# Mutations in a nanobody against a MerR family regulator

The target was a MerR family transcriptional regulator from Leptolyngbya sp. FACHB-261.

Target sequence: MRLTQILQPQLCISVSSIARFLGIPEQMICRYEHWPHQLFVHRKDRGGQLVSYRVFAEWVEACAKTIQACADLRVLEWLGQVIRAECQRFDYSEPVVEKWRQLWRQQHYQLRVTRALAAKTASTPSQGLGQS

Starting nanobody, numbered sequentially along the chain: EVQLVESGGGLVQPGRSLTLSCAASGFTFSRGSSGWYRQAPGKQRELVAAILFGATFYADSVKGRFTISRDNAKNSIYLQMNSLRPEDTALYYCAASEIGRPSYQYWGQGTQVTVSS

Predicted complex (target, then binder):
Amino acid sequence: MRLTQILQPQLCISVSSIARFLGIPEQMICRYEHWPHQLFVHRKDRGGQLVSYRVFAEWVEACAKTIQACADLRVLEWLGQVIRAECQRFDYSEPVVEKWRQLWRQQHYQLRVTRALAAKTASTPSQGLGQS
Amino acid sequence: EVQLVESGGGLVQPGRSLTLSCAASGFTFSRGSSGWYRQAPGKQRELVAAILFGATFYADSVKGRFTISRDNAKNSIYLQMNSLRPEDTALYYCAASEIGRPSYQYWGQGTQVTVSS
């Protein structure tokens, strides 16, 4: 699974972000649509164009939110592999990569602590769950 | 109060299919993270599948055989289990959490799946 498949369903890119990236007034934008692989933008001055989601701050934040939504270590480790593959395919700035890396490490730590606490409460050897 | 209610377990023959369902009240699946765990007798509980926004995760032992899905209108998640094996025999739990929590907060009571001749 690629990062675009994970993030695209949750993206909400603002018209102001699109206008700023394209260097045009907001009123130049007739409509825009979140397509599966790219953002479609219909402009008054040139018709339709496709824009990578990766150019928007909303993309960086959607990845950050997804990291923080992981509630299981195996899912977080899997997401880490997906993000690593993404960063090998596309040229991200170091501040973006470091932001995602720090959030991933923080979430990984929280999940490990929670699992360790759960293991302590379950570690007493006893008969099965039917013990009254 | 949040409740997760699993259903759809039963006794089936190897190679057959079964669909588990989990309905939520007090929690909205589309706004959180959720998944299916299983626990076989004498074993630790293990993650089977998870759903997270537009992503699905599967344990290697079930990849290609099991499919997790979400129906937002019914506020339910499902586990389609195909090509069932005796090793899939377990108590299956639905689990869910709000975003930003360090573990799944809500658990169902489980539904038993038994795969035997």
């Amino acid at each position: 699974m690629r990062l675009t498949q994970i993030l695209q369903p949750q993206l909400c890119i603002s018209v102001s972000s699109i206008a700023r990236f394209l260097g045009i007034p907001e009123q130049m934008i007739c409509r825009y649509e979140h397509w599966p692989h790219q953002l479609f933008v219909h402009r008054k001055d040139r018709g339709g164009q496709l824009v990578s989601y990766r150019v928007f701050a909303e993309w960086v934040e959607a990845c950050a939110k997804t990291i923080q939504a992981c509630a299981d270590l195996r899912v977080l480790e899997w997401l880490g592999q997906v993000i690593r593959a993404e960063c090998q395919r596309f040229d991200y700035s170091e501040p973006v990569v470091e932001k995602w890396r720090q959030l991933w490490r923080q979430q990984h730590y929280q999940l490990r602590v929670t699992r360790a606490l759960a293991a302590k409460t379950a570690s007493t050897p006893s008969q099965g769950l039917g013990q009254s | 109060e949040v409740q997760l209610v699993e259903s759809g377990g039963g006794l089936v023959q190897p190679g057959r299919s079964l669909t588990l369902s989990c309905a939520a009240s007090g929690f909205t699946f589309s706004r959180g993270s959720s998944g299916w765990y299983r626990q076989a007798p004498g074993k630790q509980r293990e993650l089977v599948a998870a759903i997270l926004f537009g992503a699905t995760f599967y344990a290697d032992s079930v990849k290609g055989r099991f499919t997790i899905s979400r129906d937002n209108a019914k506020n339910s998640i499902y586990l389609q289990m195909n090509s069932l094996r005796p090793e899939d025999t377990a108590l299956y739990y639905c689990a869910a959490s709000e975003i930003g929590r360090p573990s799944y907060q809500y658990w169902g009571q489980g539904t038993q799946v038994t795969v035997s001749s």

All structures and binding outcomes described here were predicted by computation, and none was measured in an assay.

## Design 1: L52H+A59Y+G100T

L52H+A59Y+G100T was far inferior by the score to the starting nanobody, which served as the baseline. Originally, Leu52 in CDR2 lay against target Ala69, framework Ala59 grazed target Arg74, and Gly100 in CDR3 shared a backbone-to-backbone hydrogen bond with target Gln68. The mutant could not be placed reliably on the target. A polar histidine at a nonpolar contact or a branched threonine in place of glycine could have been disruptive, but their effects could not be separated.

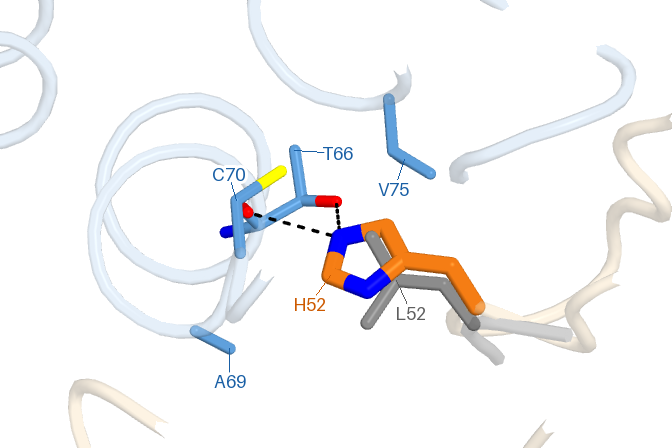
L52H, with the old side chain in gray, the new one in orange, and target Thr66, Ala69, Cys70 and Val75 in blue. Each close-up shows one of several predicted models, with close polar atoms joined by dashes; only those that persist from model to model count as bonds in the text.

## Design 2: S33F

By the score, S33F was inferior to the baseline. Ser33 in CDR1 had formed a hydrogen bond to the backbone of target Ala69. Phenylalanine instead spread across target Ala69, Cys70, Ala71, Asp72 and Val75. The wider contact apparently did not make up for losing a hydroxyl that satisfied an exposed backbone group.

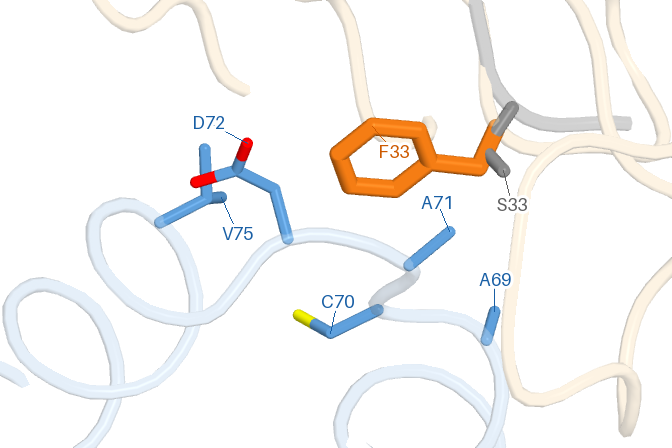
S33F with target Ala69, Cys70, Ala71, Asp72 and Val75.

## Design 3: F57L

F57L gave a design that was inferior by the score. Phe57 in CDR2 had rested on target Arg74, Val75 and Trp78, whereas leucine reached only the last two. Binder Ala55 gained contact with target Met1, while binder Leu47 lost target Asp72. A flat aromatic ring can lie against both arginine and tryptophan, and the smaller leucine probably covered this helical patch less well.

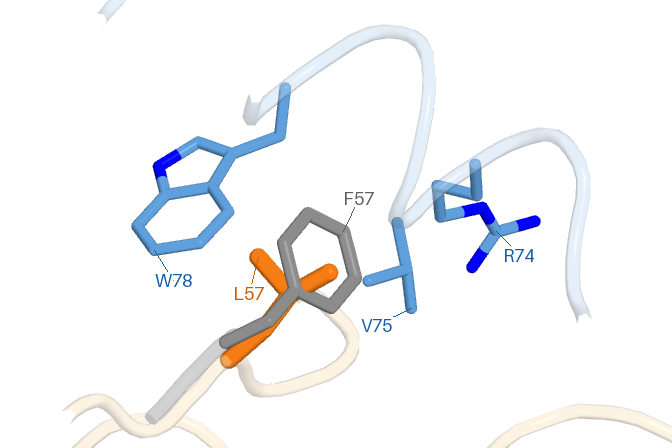
F57L beside target Arg74, Val75 and Trp78.

## Design 4: S33I

The S33I design proved far inferior by the score. Isoleucine had no hydroxyl to replace the serine's hydrogen bond to target Ala69, and no dependable binding geometry emerged. Since the larger phenylalanine had still allowed one, size alone was an unlikely cause. Branching close to the backbone may have been harder to accommodate.

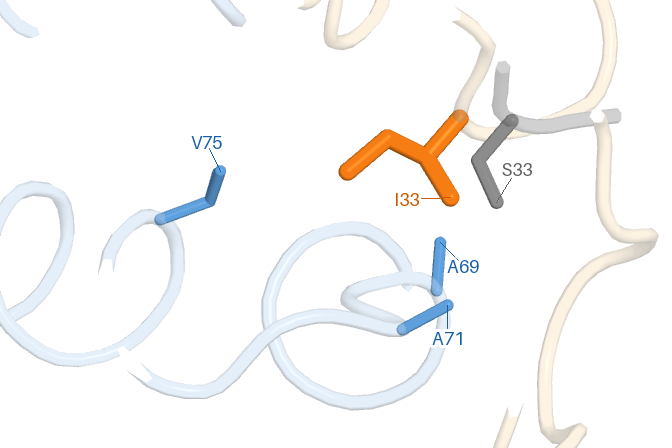
S33I with target Ala69, Ala71 and Val75.

## Design 5: A55Y

With A55Y, the nanobody was far inferior to the baseline by the score. Ala55 in CDR2 had nestled against target Ile6 and Trp78, a hydrophobic setting suited to a methyl group. The mutant's position on the target was uncertain, so its contacts could not be read, but the space was plausibly too tight for a tyrosine ring.

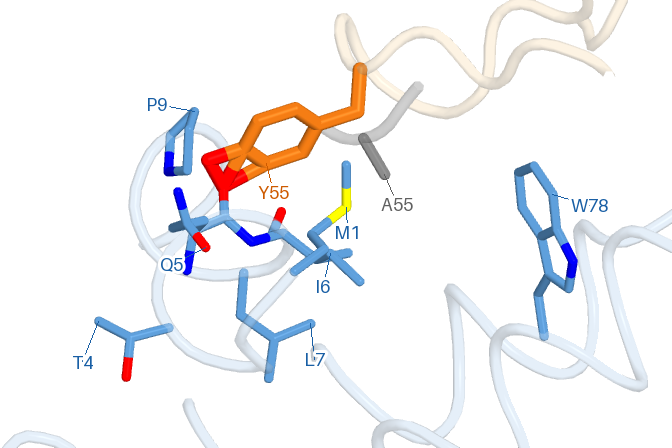
A55Y with target residues including Met1, Ile6, Pro9 and Trp78.

## Design 6: G100S

G100S was inferior by the score. The backbone hydrogen bond from binder Gly100 to target Gln68 disappeared, and serine only brushed target Gln68 and Ala69. Glycine can adopt backbone angles that strain other residues, and the loop may have needed that freedom to make the bond.

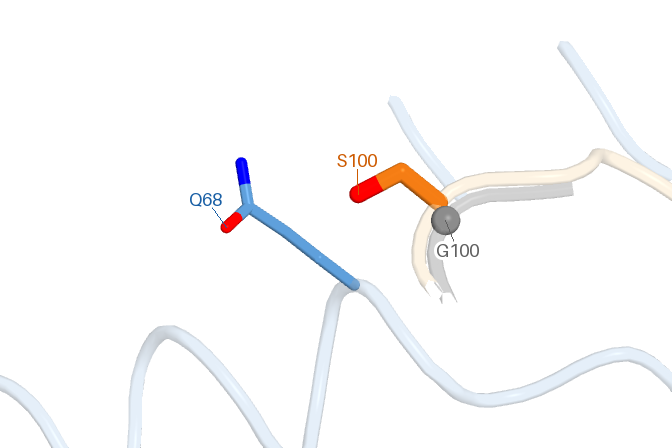
G100S near target Gln68.

## Design 7: I99A

Shortening a CDR3 side chain with I99A left the design inferior by the score. Both isoleucine and alanine touched target Ala69, so the contact partners did not explain the difference. Isoleucine may have buried more surface or better supported the loop.

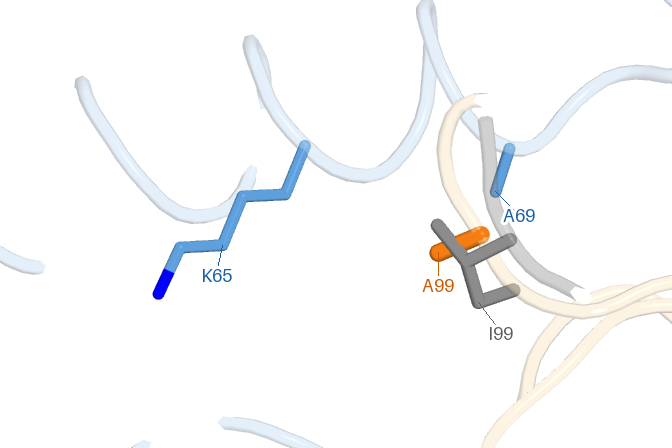
I99A with target Lys65 and Ala69.

## Design 8: S97N+G100S+R101K

The CDR3 combination S97N+G100S+R101K came out inferior by the score. Ser97 had made no consistent target contact, and asparagine only skimmed target Ala71. Binder Ser100 lacked the glycine's hydrogen bond to target Gln68, while binder Lys101 lost the arginine's faint contacts with target Cys70 and Gln107. G100S had been unfavorable alone and probably contributed, but the roles of the other two mutations remained unknown.

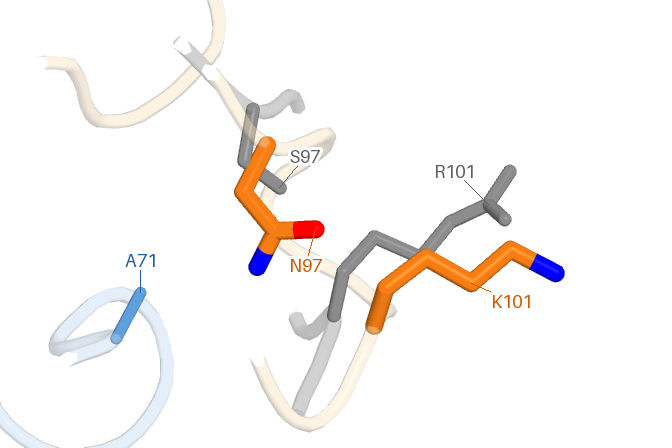
R101K and S97N with target Ala71.

## Design 9: G100I

By the score, G100I was far inferior to the baseline, which was still the starting nanobody. Where glycine had bonded to the backbone of target Gln68, isoleucine yielded no trustworthy model of the complex. Together with G100S, this suggested that the loop tolerated a small side chain poorly and a bulky, branched one even less.

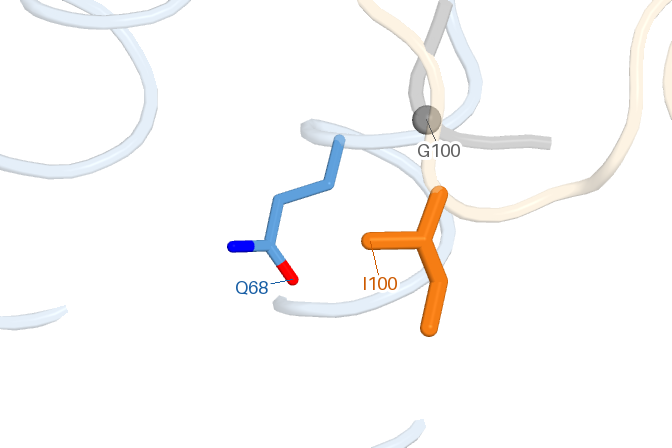
G100I with target Gln68.

## Design 10: F53I

F53I was superior by the score and became the baseline. Phe53 in CDR2 had contacted target Gln10, Thr66 and Ala69. Isoleucine kept Gln10 and Ala69 and met target Lys65 in place of Thr66, while the neighboring binder Leu52 gained contact with target Val75. A more compact hydrophobic side chain may have let CDR2 settle better against the helices.

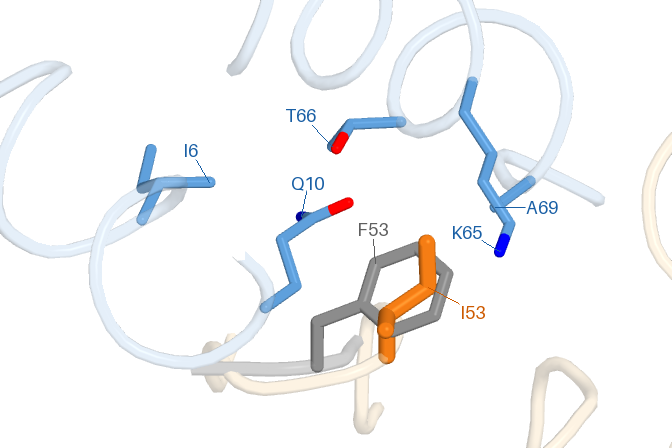
F53I among target Ile6, Gln10, Lys65, Thr66 and Ala69.

## Design 11: S33F

Added to the F53I baseline, S33F was inferior by the score. The hydrogen bond to target Ala69 gave way to ring contacts with target Cys70, Ala71, Asp72 and Val75. Elsewhere, binder Leu52 parted from target Val75, binder Ile99 parted from target Gln68, and a backbone hydrogen bond from binder Arg101 to target Gln107 was lost. The ring seemed to fit at the expense of the other two loops.

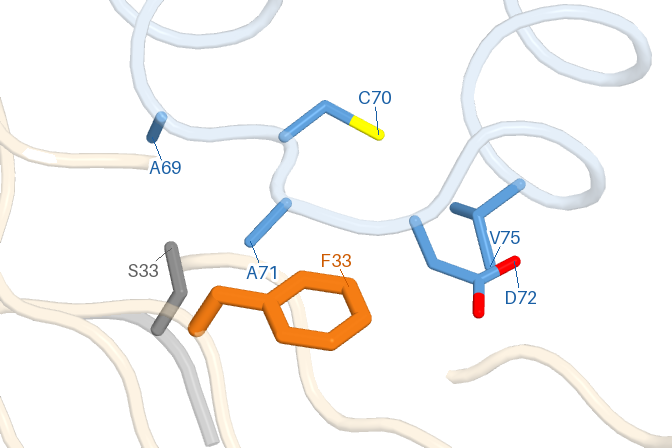
S33F alongside target Ala69, Cys70, Ala71, Asp72 and Val75.

## Design 12: S33F+S103I+Q105L

Together, S33F+S103I+Q105L made a design superior by the score, and all three joined F53I in the baseline. Binder Phe33 traded the serine's hydrogen bond for contacts with target Ala71, Asp72 and Val75. In CDR3, Ser103 had touched target Thr114, and isoleucine extended this to target Gln110 and Leu111. Binder Leu105 reached target Ala71, where glutamine had found no lasting partner.

The nanobody also shifted on the target. Its Ile53 gained target Thr66, while its Leu47, Leu52 and Ile99 lost target Asp72, Val75 and Gln68, respectively. Because S33F alone had been unfavorable on the same baseline, the gain presumably depended on one or both of the new hydrophobic CDR3 residues. Whether Phe33 helped in their company was not established.

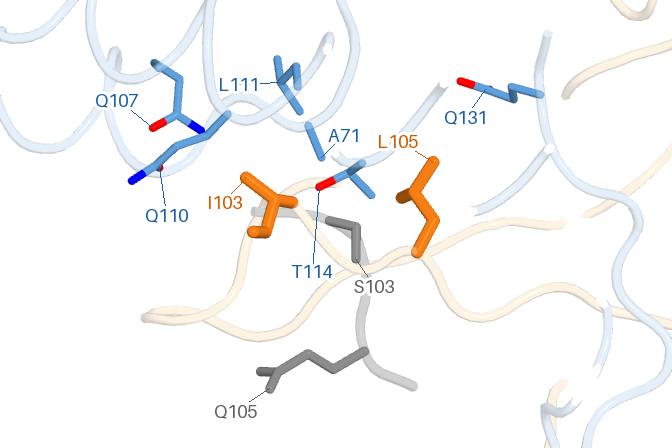
S103I and Q105L with target residues including Ala71, Gln107, Gln110, Leu111 and Thr114.

## Design 13: S97W

Against the new baseline, S97W was far inferior by the score. Binder Ser97 had lightly touched target Ala69 and Ala71, and tryptophan pressed against both. The nanobody moved, bringing its Ile99 onto target Ala69 and taking its Ile53 off target Thr66. The large indole may have acted as a wedge, adding local contact while disturbing the wider fit.

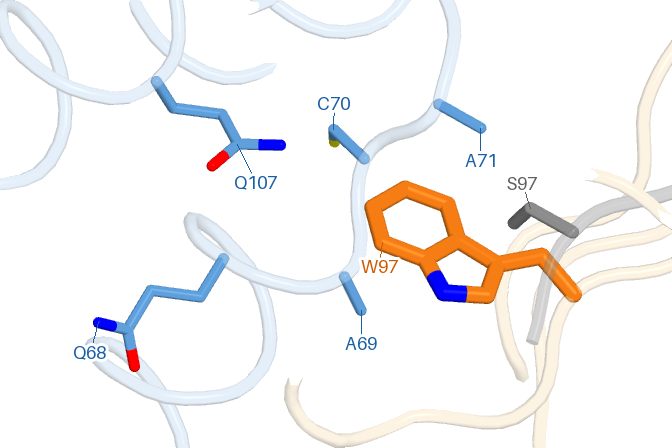
S97W with target Gln68, Ala69, Cys70, Ala71 and Gln107.

## Design 14: P102M

P102M turned out inferior by the score. Pro102 in CDR3 had made glancing contacts with target Gln68, Cys70, Ala71, Gln107 and Leu111, whereas methionine settled on Gln68 alone. Proline restricts the backbone, so it may have held the loop in a useful shape that the flexible methionine could not maintain.

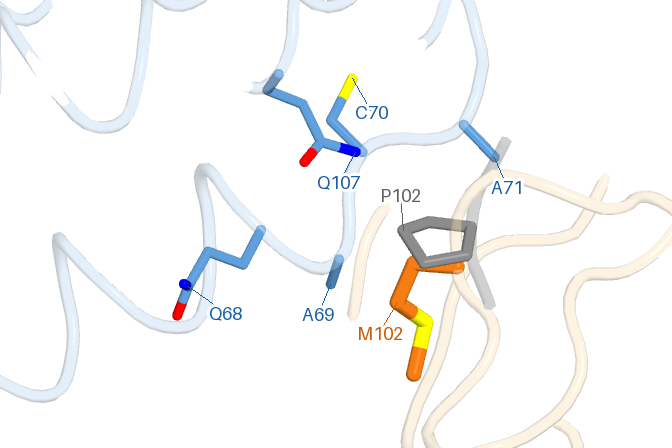
P102M near target Gln68, Ala69, Cys70, Ala71 and Gln107.

## Design 15: I53H+F57L+A59Y

The design carrying I53H+F57L+A59Y was far inferior by the score. Binder His53 kept target Gln10 and Thr66 and formed a hydrogen bond to the latter, but lost target Ala69. Binder Leu57 kept target Val75 and Trp78 and gave up target Arg74, which binder Tyr59 now contacted more fully than alanine had. The new interactions apparently did not offset the lost packing. F57L had already been unfavorable alone, but its share of this larger drop could not be determined.

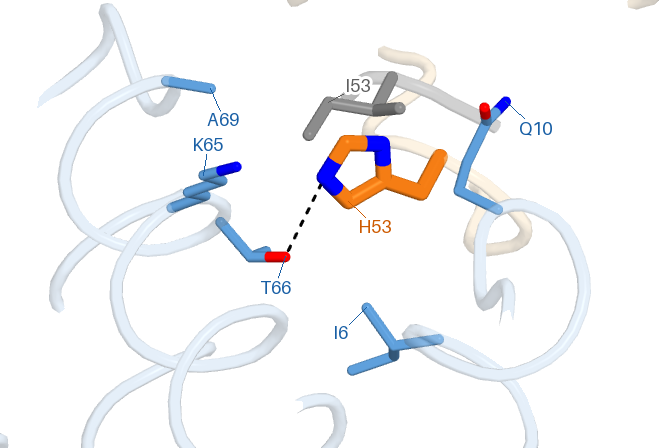
I53H among target Ile6, Gln10, Lys65, Thr66 and Ala69.

## Design 16: F57L

On its own, F57L was inferior to this baseline by the score. Phenylalanine had spanned target Arg74, Val75 and Trp78, but leucine retained only Trp78, and the nanobody shifted. The same outcome on two baselines supported the inference that this patch favored the breadth of an aromatic ring.

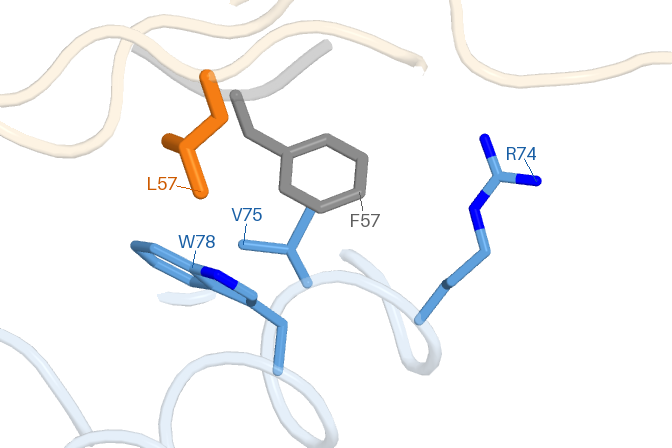
F57L with target Arg74, Val75 and Trp78.

## Design 17: G54Y

By the score, G54Y was superior, and it was kept. Gly54 in CDR2 had had no stable contact with the target, while tyrosine lay against target Pro9 and Gln10. Aromatic rings often pair well with proline, and this one probably extended the interface without displacing its neighbors.

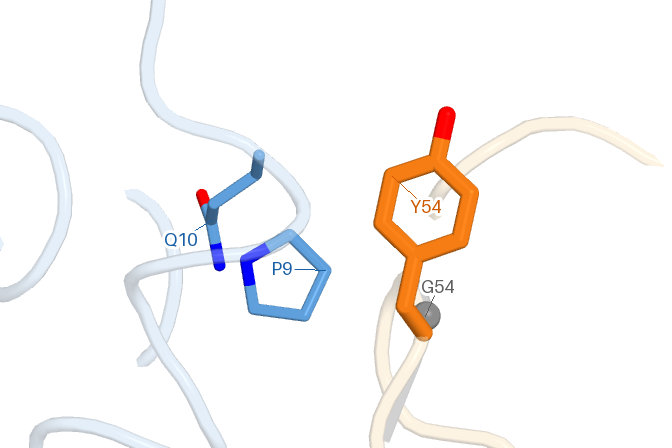
G54Y beside target Pro9 and Gln10.

## S33F+F53I+G54Y+S103I+Q105L

Design 17 was the best overall, far superior by the score to the starting nanobody, and its interface was predicted with confidence.

Final sequence: EVQLVESGGGLVQPGRSLTLSCAASGFTFSRGFSGWYRQAPGKQRELVAAILIYATFYADSVKGRFTISRDNAKNSIYLQMNSLRPEDTALYYCAASEIGRPIYLYWGQGTQVTVSS

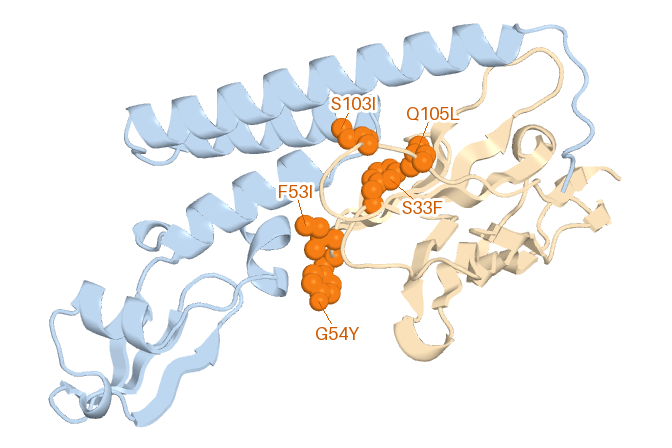
The whole final complex, with the target in pale blue, the binder in pale orange and the side chains that differ from the start as orange spheres.

## What the predictions favored

The predictions favored a largely hydrophobic interface, with CDR2 side chains matched in size to their sites. Binder position 57 preferred phenylalanine to leucine over target Arg74, Val75 and Trp78. Position 53 preferred isoleucine to phenylalanine near target Gln10 and Ala69, and position 54 benefited from tyrosine against target Pro9 and Gln10. Binder Ala55 stayed small next to target Ile6, and binder Leu52 finished against target Thr66, Ala69 and Cys70.

The target loop around Ala71 formed the other center of contact. Binder Phe33, Ile103 and Leu105 all met that alanine, with Ile103 also reaching target Gln107 and Leu111. These three were supported only as a set, since Phe33 alone was unfavorable twice. Framework Tyr37, never mutated, supplied a hydrogen bond to target Asp72 in both the starting and final models.

For predicted binding, the changes to avoid were bulky rings at binder positions 55 and 97, isoleucine at 33, shortening of Phe57 or Ile99, and methionine in place of Pro102. Every design that replaced Gly100 was also inferior. Extra contact alone was not enough: the models favored nonpolar packing where there appeared to be room for it, while keeping the glycine and proline that probably shaped CDR3.